# Designing a minibinder for a DUF3617 protein

The target is a DUF3617 domain-containing protein from Nitrobacteraceae, and the sequence here may be a single domain of it. Its binding site combines strands rich in methionine, isoleucine and threonine with neighboring helices and loops.

Target sequence: MIQRASLIALALLCSAAPALADNVQIPIRKAGLWELTTQIAGVSKTDTPPMTIQQCTDESVDRQMNRMSSDTMKCTKQGMTKSGSSYIADSVCSVGDATVTSHSEATGDFNSAYSIKTTAKSSGGNLPPEMVTTIQAKWLSACKADQKPGDILMPGGIKMNISDLQKMKAGQPK

The binder has 72 residues and three helices, and starts as: DSLEDFIMFLKLFAKKFAENSDDPSFYPEMYKKAKKKLKKNLPSFGYFGSDFFIEFLVLFYYILEKFKKKKK

Folding the sequences together gives this model.
């Protein structure tokens, strides 16, 4: 009798676990100028050196980029949960002829400084079997006077804006 | 198609990369080779929005830099 009551109690504890399901929304970071340092490993025999970029952004631009990301990847499984102060994302997506299984962990504060580590494993296609990406991001300031939301500042003085895509589409006849 | 949009944006980026180099005439061949290599090394990023786009650009820049070094 007591052992059966204990089993019922354990079943109730198990049914409480679904509260951690995949309904967590992607965090939107503070508007302004961000500095991102990215390192990608697994692309070649030697790791790439870390690369630092700057990005002037706001909520509208970030939501546009989020939509572009989710529209580009064709995922059969994807989800995000919050575990303590961390965001965990897991996905299985098709990219060309390959299947990519990804695990991401983001930590920190999307209003000041955050880090993301993504481990991806691929099968099929000609993709590397494993890639590890780290991003370290920090908020610097409001965008500077010569900057506008959507600006991406790459090494070598290269500056692009996400709206440049619309110019290219308007100038290309079908 | 948002993949086509990413590819078009990368084309513009490669053009700007070539214009900031000593030899912008390599742009058409460089872009063609970099696009082919990028399709073989597509980013594997999860759902952190704009960071997917940044990973894409960083990988593409890395490919362009390696191609530029081989030309020198």
């Amino acid at each position: 009798m007591i052992q059966r009551a204990s089993l019922i109690a354990l079943a109730l504890l198990c049914s409480a676990a679904p509260a951690l399901a995949d309904n967590v929304q992607i965090p939107i970071r503070k508007a302004g100028l961000w500095e991102l340092t990215t390192q990608i490993a697994g692309v070649s025999k030697t790791d790439t050196p870390p690369m630092t970029i700057q990005q002037c952004t706001d909520e509208s631009v970030d939501r546009q980029m989020n939509r572009m990301s989710s529209d580009t990847m064709k995922c059969t499984k994807q989800g995000m949960t919050k575990s303590g102060s961390s965001y965990i994302a897991d996905s299985v997506c098709s990219v060309g002829d390959a299947t990519v299984t990804s695990h991401s962990e983001a930590t920190g504060d999307f209003n000041s400084a955050y880090s993301i580590k993504t481990t991806a494993k691929s099968s099929g296609g000609n993709l590397p079997p494993e890639m590890v990406t780290t991003i370290q991001a920090k908020w610097l300031s409001a965008c500077k006077a010569d900057q506008k939301p959507g600006d991406i500042l790459m090494p070598g003085g290269i500056k692009m804006n996400i709206s440049d895509l619309q110019k290219m589409k308007a100038g290309q006849p079908k | 198609d948002s993949l086509e949009d990413f590819i078009m944006f990368l084309k513009l980026f490669a053009k700007k990369f070539a214009e900031n180099s000593d030899d912008p005439s390599f742009y058409p061949e460089m872009y063609k080779k970099a696009k082919k290599k990028l399709k073989k090394n597509l980013p594997s990023f999860g759902y952190f929005g704009s960071d997917f786009f940044i990973e894409f650009l960083v990988l593409f820049y890395y490919i362009l830099e390696k191609f530029k070094k081989k030309k020198k």

Every structure and binding outcome here comes from computational assessment of predicted interfaces, with nothing measured experimentally. Each round mutates the current lead, the best binder so far. Residues belong to the binder unless identified as the target's.

## Round 1

What happens with Asp5Asn in helix 1 and Ser44Leu in helix 2?

Predicted binding is about the same, so the starting design stays. Asn5 gives up aspartate's salt bridge to target Lys169. Position 44 loses its backbone hydrogen bond to target Ser102, and the leucine only grazes target Val100, Ser102 and Ala120. These losses appear either cheap or offset.

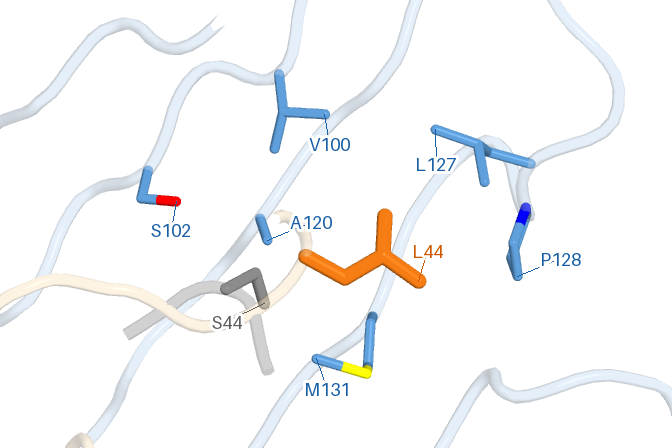
Ser44Leu near target Val100, Ser102 and Ala120, with the old side chain gray, the new one orange and target residues blue. In every panel, a dashed line is a polar contact in that particular model; some don't hold up in repeat predictions, and the text doesn't count them.

## Round 2

How do Phe6Asn, Phe17Val, Glu55His and Tyr61Ser fare together?

They are predicted to destabilize the complex severely and are discarded. The variant cannot be placed reliably. Previously, Phe6 met target Met68, Phe17 target Ile158 and Tyr61 target Met51, while Glu55 hydrogen-bonded to target Thr133. Removing so much aromatic surface plausibly undermines hydrophobic packing.

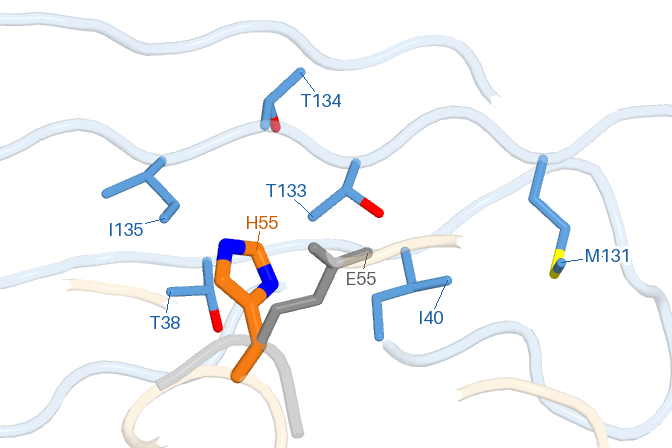
Glu55His beside target Ile40, Met131 and Thr133.

## Round 3

What follows from Phe6Leu, Ser44Thr, Phe48Thr and Ile54Lys?

The variant underperforms badly in silico and is dropped, with no dependable pose. In the current lead, loop residue Phe48 nestles among target Met80, Ala89 and Ile116, and Ile54 meets target Leu36 and Ile53. Shrinking the former and charging the latter could both disrupt nonpolar contacts.

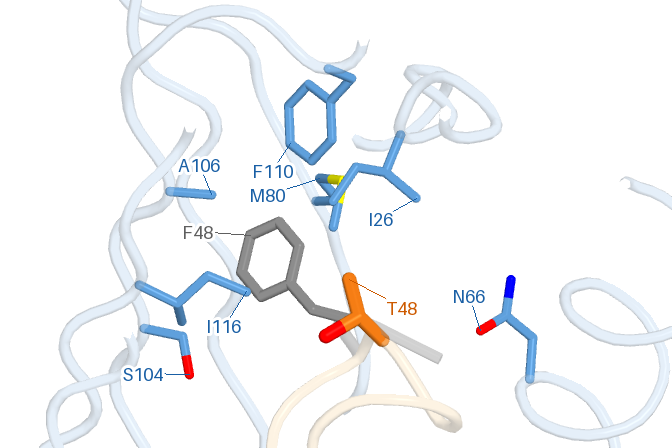
Phe48Thr among target Met80, Ser104 and Ile116.

## Round 4

What is the effect of Met8Leu, Tyr47Lys, Asp51Glu and Val58Thr?

The set is predicted to boost binding and becomes the current lead. In helix 3, the longer Glu51 adds a hydrogen bond to target Tyr114 while staying against target Ile116 and Ile135. Lys47 trades target Ile26 and Gln78 for target Met73 and Ser91. Thr58 preserves valine's contacts, and Leu8 keeps only target Leu165. The new bond may help, but no mutation is tested alone.

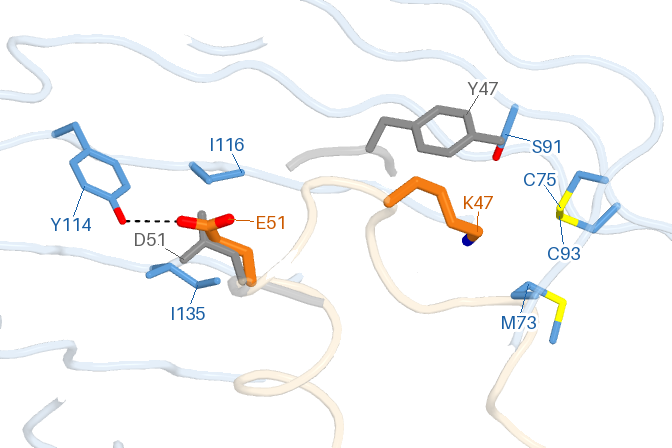
Tyr47Lys and Asp51Glu with target Met73, Ser91, Tyr114 and Ile116.

## Round 5

How does the design respond to Leu3Glu and Ser25Lys?

It underperforms in silico, and neither mutation is kept. Glu3 loses leucine's packing against target Thr72, while position 25 in helix 2 has no lasting target contact either way. Lys16 also loses its hydrogen bond to the backbone of target Lys159, so the cost may be partly indirect.

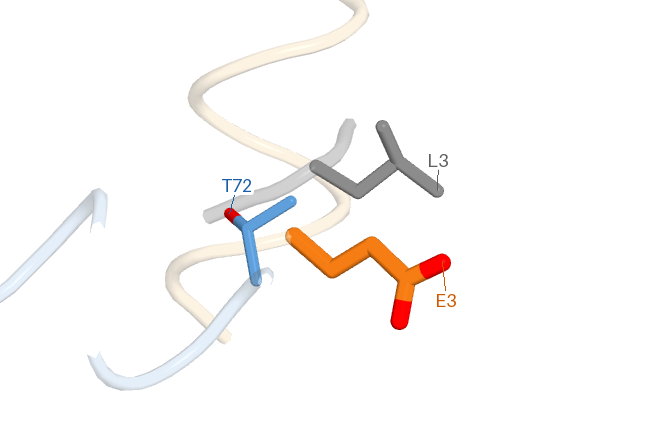
Leu3Glu near target Thr72.

## Round 6

Where do Phe17Ile, Lys37Asn, Phe48Leu and Glu51Gln take the design?

They are predicted to diminish binding sharply, leaving the current lead in place. No trustworthy pose emerges. Phe17 and Lys37 were only marginally engaged, so suspicion falls on losing the broad packing of Phe48 or the charge of Glu51.

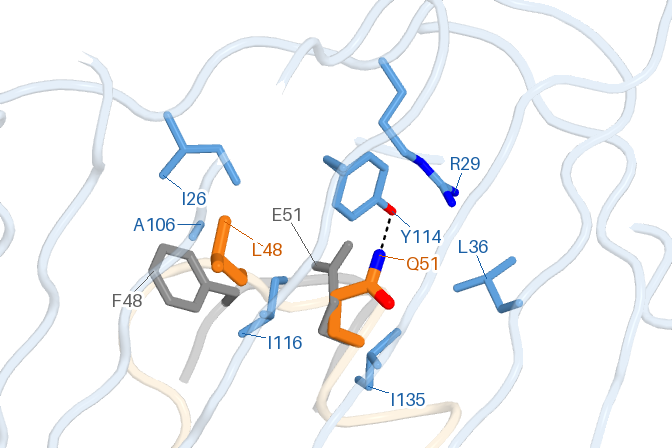
Phe48Leu and Glu51Gln with target Ile26, Tyr114 and Ile116.

## Round 7

What comes of Lys37Arg, Phe45Tyr and Glu51Asp?

This combination is predicted to destabilize the complex and is set aside. Tyr45 exchanges target Met131 for target Met73, Val95 and Val100, and Arg37 makes no stable contact. The shorter Asp51 loses the hydrogen bond to target Tyr114, which fits a preference for glutamate's reach without proving it.

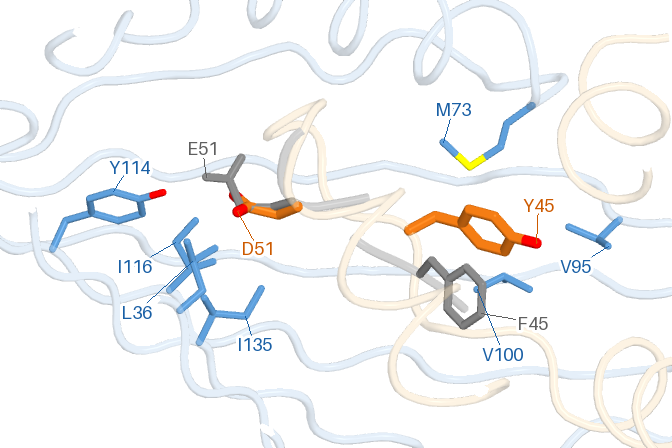
Glu51Asp and Phe45Tyr with target Met73, Val95 and Tyr114.

## Round 8

How do Leu3Phe, Phe9Leu, Lys47Gly and Tyr62Phe compare with the current lead?

They underperform in silico and are not retained. Leu9 no longer reaches target Leu165, Phe3 merely brushes target Thr72, and Gly47 gives up target Met73 and Ser91. Lacking a hydroxyl, Phe62 loses the hydrogen bond to target Ser44. Several small losses may add up.

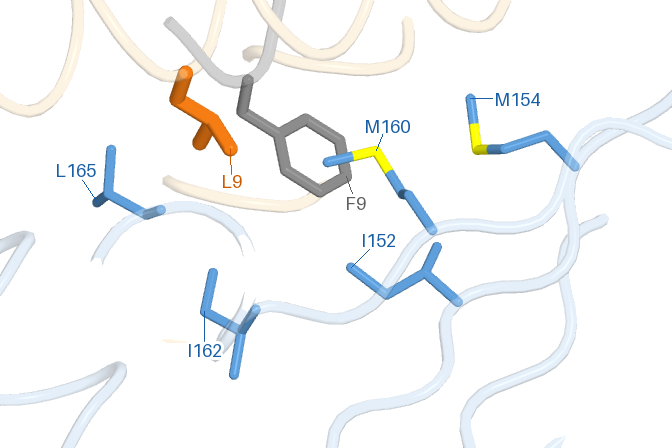
Phe9Leu facing target Met160, Ile162 and Leu165.

## Round 9

What do Ser44Leu, Phe52Lys and Ile54Thr do?

Together they are predicted to stabilize the complex, and all are carried forward. Leu44 extends from serine's partner, target Met131, to target Val100, Ala120 and Pro128. In helix 3, Lys52 replaces a ring against target Ser69 and Thr72, forming a salt bridge with target Asp71 and a hydrogen bond to the backbone of target Ser69. Thr54 shifts from target Ile53 and Gln55 to target Leu36. Leu44 brought no net gain alongside Asn5 in round 1, so any benefit may depend on context.

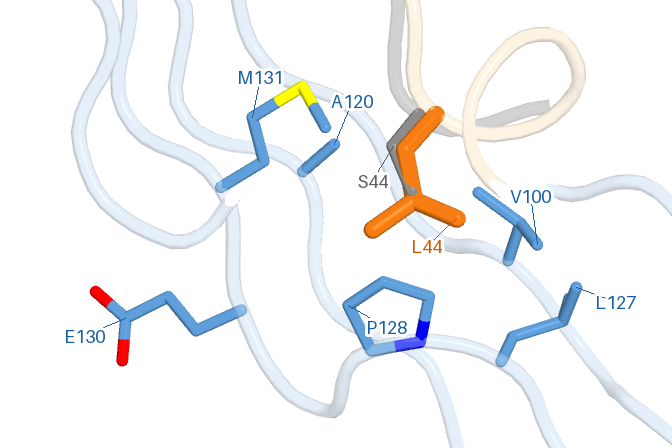
Ser44Leu among target Val100, Ala120, Pro128 and Met131.

## Round 10

What results from Gly46Tyr, Phe53Gln and Tyr61His?

The variant falls away, underperforming by a wide margin in silico. Its placement is uncertain. Phe53 had rested against target Met65, Met68, Ile152 and Ile162, a greasy patch that probably suits glutamine poorly. Tyr46 might also crowd the loop, and His61 might cover target Met51 less well.

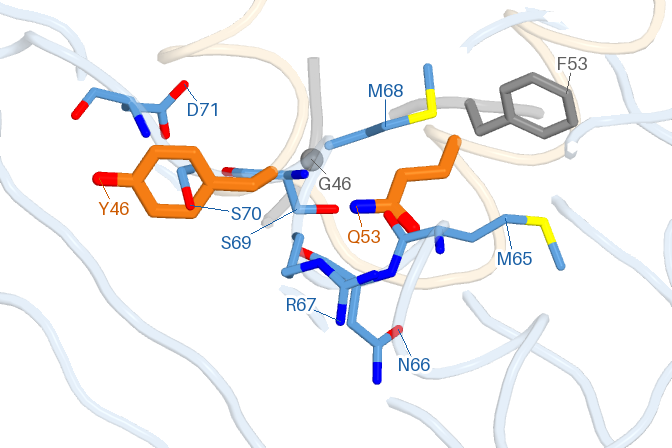
Gly46Tyr and Phe53Gln, laid onto the earlier design's pose, near target Met65, Met68 and Ser69.

## Round 11

How does helix 1 take Asp5Asn and Phe13Leu?

The pair outperforms in silico and joins the current lead. Asn5 swaps the salt bridge with target Lys169 for a hydrogen bond and adds another to the backbone of target Met68. Leu13 retains packing against target Met154 and Met160. Asn5 made neither bond in round 1, suggesting that its surroundings matter.

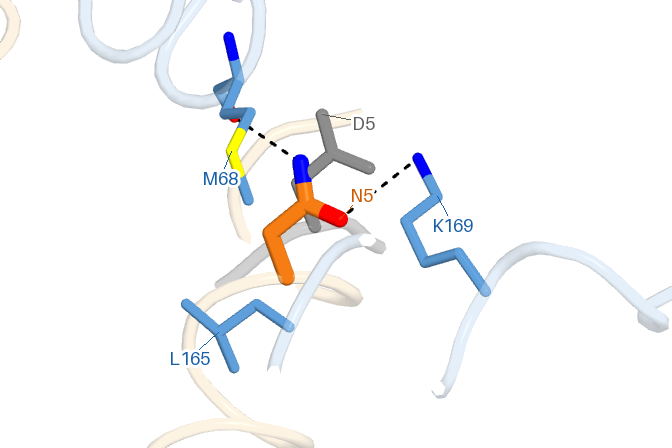
Asp5Asn beside target Met68, Leu165 and Lys169.

## Round 12

What should be expected from Phe17Ile and Lys40Val?

They are predicted to diminish binding, so both are left behind. Phe17 had packed against target Ile158 and Lys40 against target Pro128, but their replacements only skim those residues. The shorter, branched side chains may lack the necessary reach.

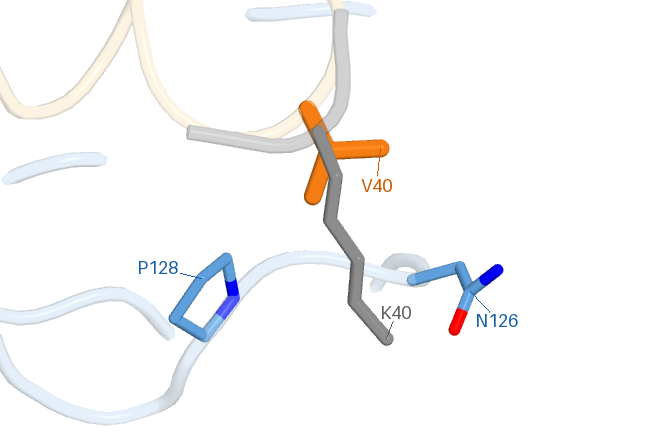
Lys40Val near target Asn126 and Pro128.

## Round 13

How do Lys47Ile and Glu51Leu affect the complex?

They are predicted to destabilize it, and the current lead stands. Ile47 touches target Ala89 and Leu51 stays against target Ile116 and Ile135, but their respective hydrogen bonds to target Ser91 and Thr118 disappear. These strand hydroxyls seem to favor polar partners.

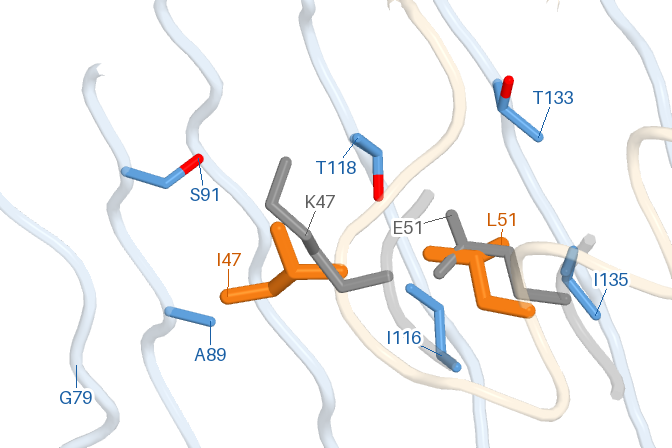
Glu51Leu and Lys47Ile with target Ala89, Ser91, Ile116 and Thr118.

## Round 14

What happens when helix 3 receives Gly49Leu, Glu51Gln and Thr58Leu?

Binding is predicted to diminish drastically, and the variant is rejected. It has no credible pose. The backbone of Gly49 had hydrogen-bonded to target Asn66, and Thr58 sat among target Thr38, Ile40, Thr48 and Met51, so leucine may be too bulky at either spot. Glu51Gln, shared with round 6, is another suspect.

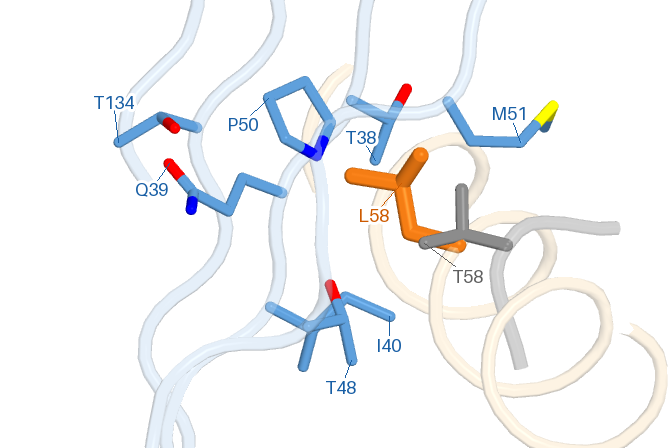
Thr58Leu, laid onto the earlier design's pose, beside target Thr38, Ile40 and Met51.

## Round 15

How does a variant with Lys40Arg and Lys47Leu perform?

It underperforms in silico and is not adopted. Neither new side chain holds a target contact, whereas Lys40 had met target Pro128 and Lys47 had hydrogen-bonded to target Ser91. The salt bridge from Lys52 to target Asp71 also vanishes, possibly adding to the cost.

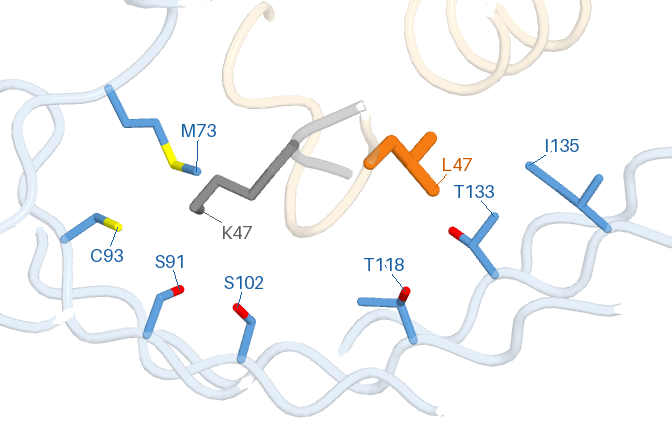
Lys47Leu near target Met73, Ser91 and Cys93.

## Round 16

What is the outcome of Phe17Tyr and Phe53Trp?

The pair is predicted to boost binding and is kept. Tyr17 stays against target Ile158 and adds a hydrogen bond to the backbone of target Pro155. Trp53 retains target Met65 and Ile162, trades target Leu165 for target Ser69, and hydrogen-bonds to the backbone of target Met65. Both add a polar group while preserving an aromatic face, and either could account for the gain.

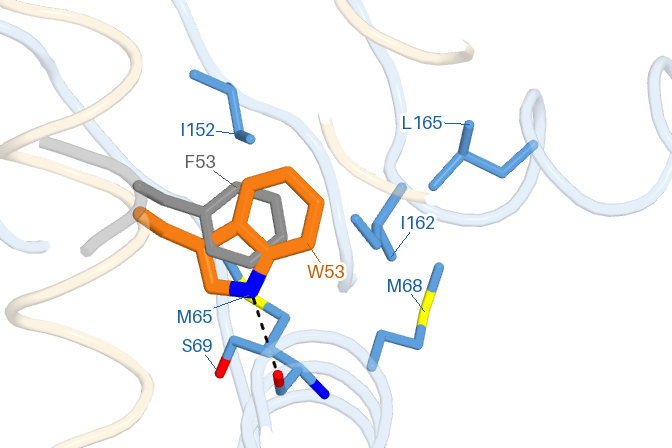
Phe53Trp among target Met65, Ser69 and Ile162.

## The resulting design

The round 16 design is the overall best. It far outperforms the start in silico, and its interface is predicted with confidence.

Final sequence: DSLENFILFLKLLAKKYAENSDDPSFYPEMYKKAKKKLKKNLPLFGKFGSEKWTEFLTLFYYILEKFKKKKK

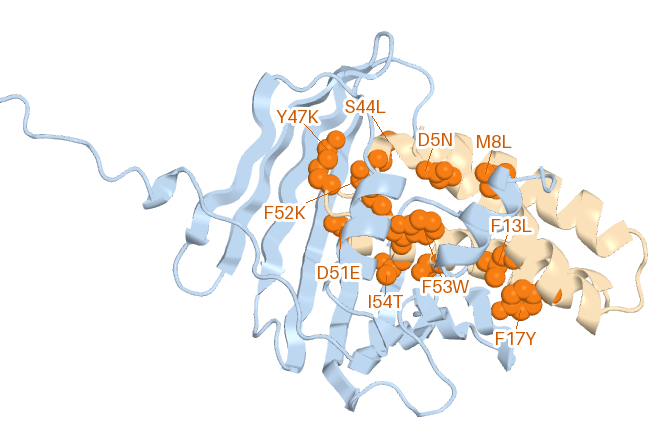
The whole final complex, with the target pale blue, the binder pale orange and side chains that differ from the start as orange spheres.

## What this target wants from a binder

The predictions favor broad hydrophobic packing supported by well-placed polar groups, although individual preferences are inferred from combined mutations. Aromatic residues suit binder position 48, against target Met80 and Ile116, and position 53, against target Met65 and Ile162. Phe9, Leu12 and Leu13 cover the area around target Met160, Leu44 lies against target Val100 and Met131, and Tyr61 meets target Met51. Tyr17, Trp53 and Tyr62 combine ring packing with hydrogen bonds to the target's backbone.

Among polar side chains, the models favor Asn5 near target Met68 and Lys169, lysines at 47 and 52 beside target Asp71, and glutamates at 51 and 55 facing target Thr118 and Thr133.

The predictions argue against shrinking Phe48, putting glutamine at 53, replacing Lys47 or Glu51 with nonpolar residues, or using short, branched side chains at 17 and 40. They also favor keeping positions 46, 49 and 58 small.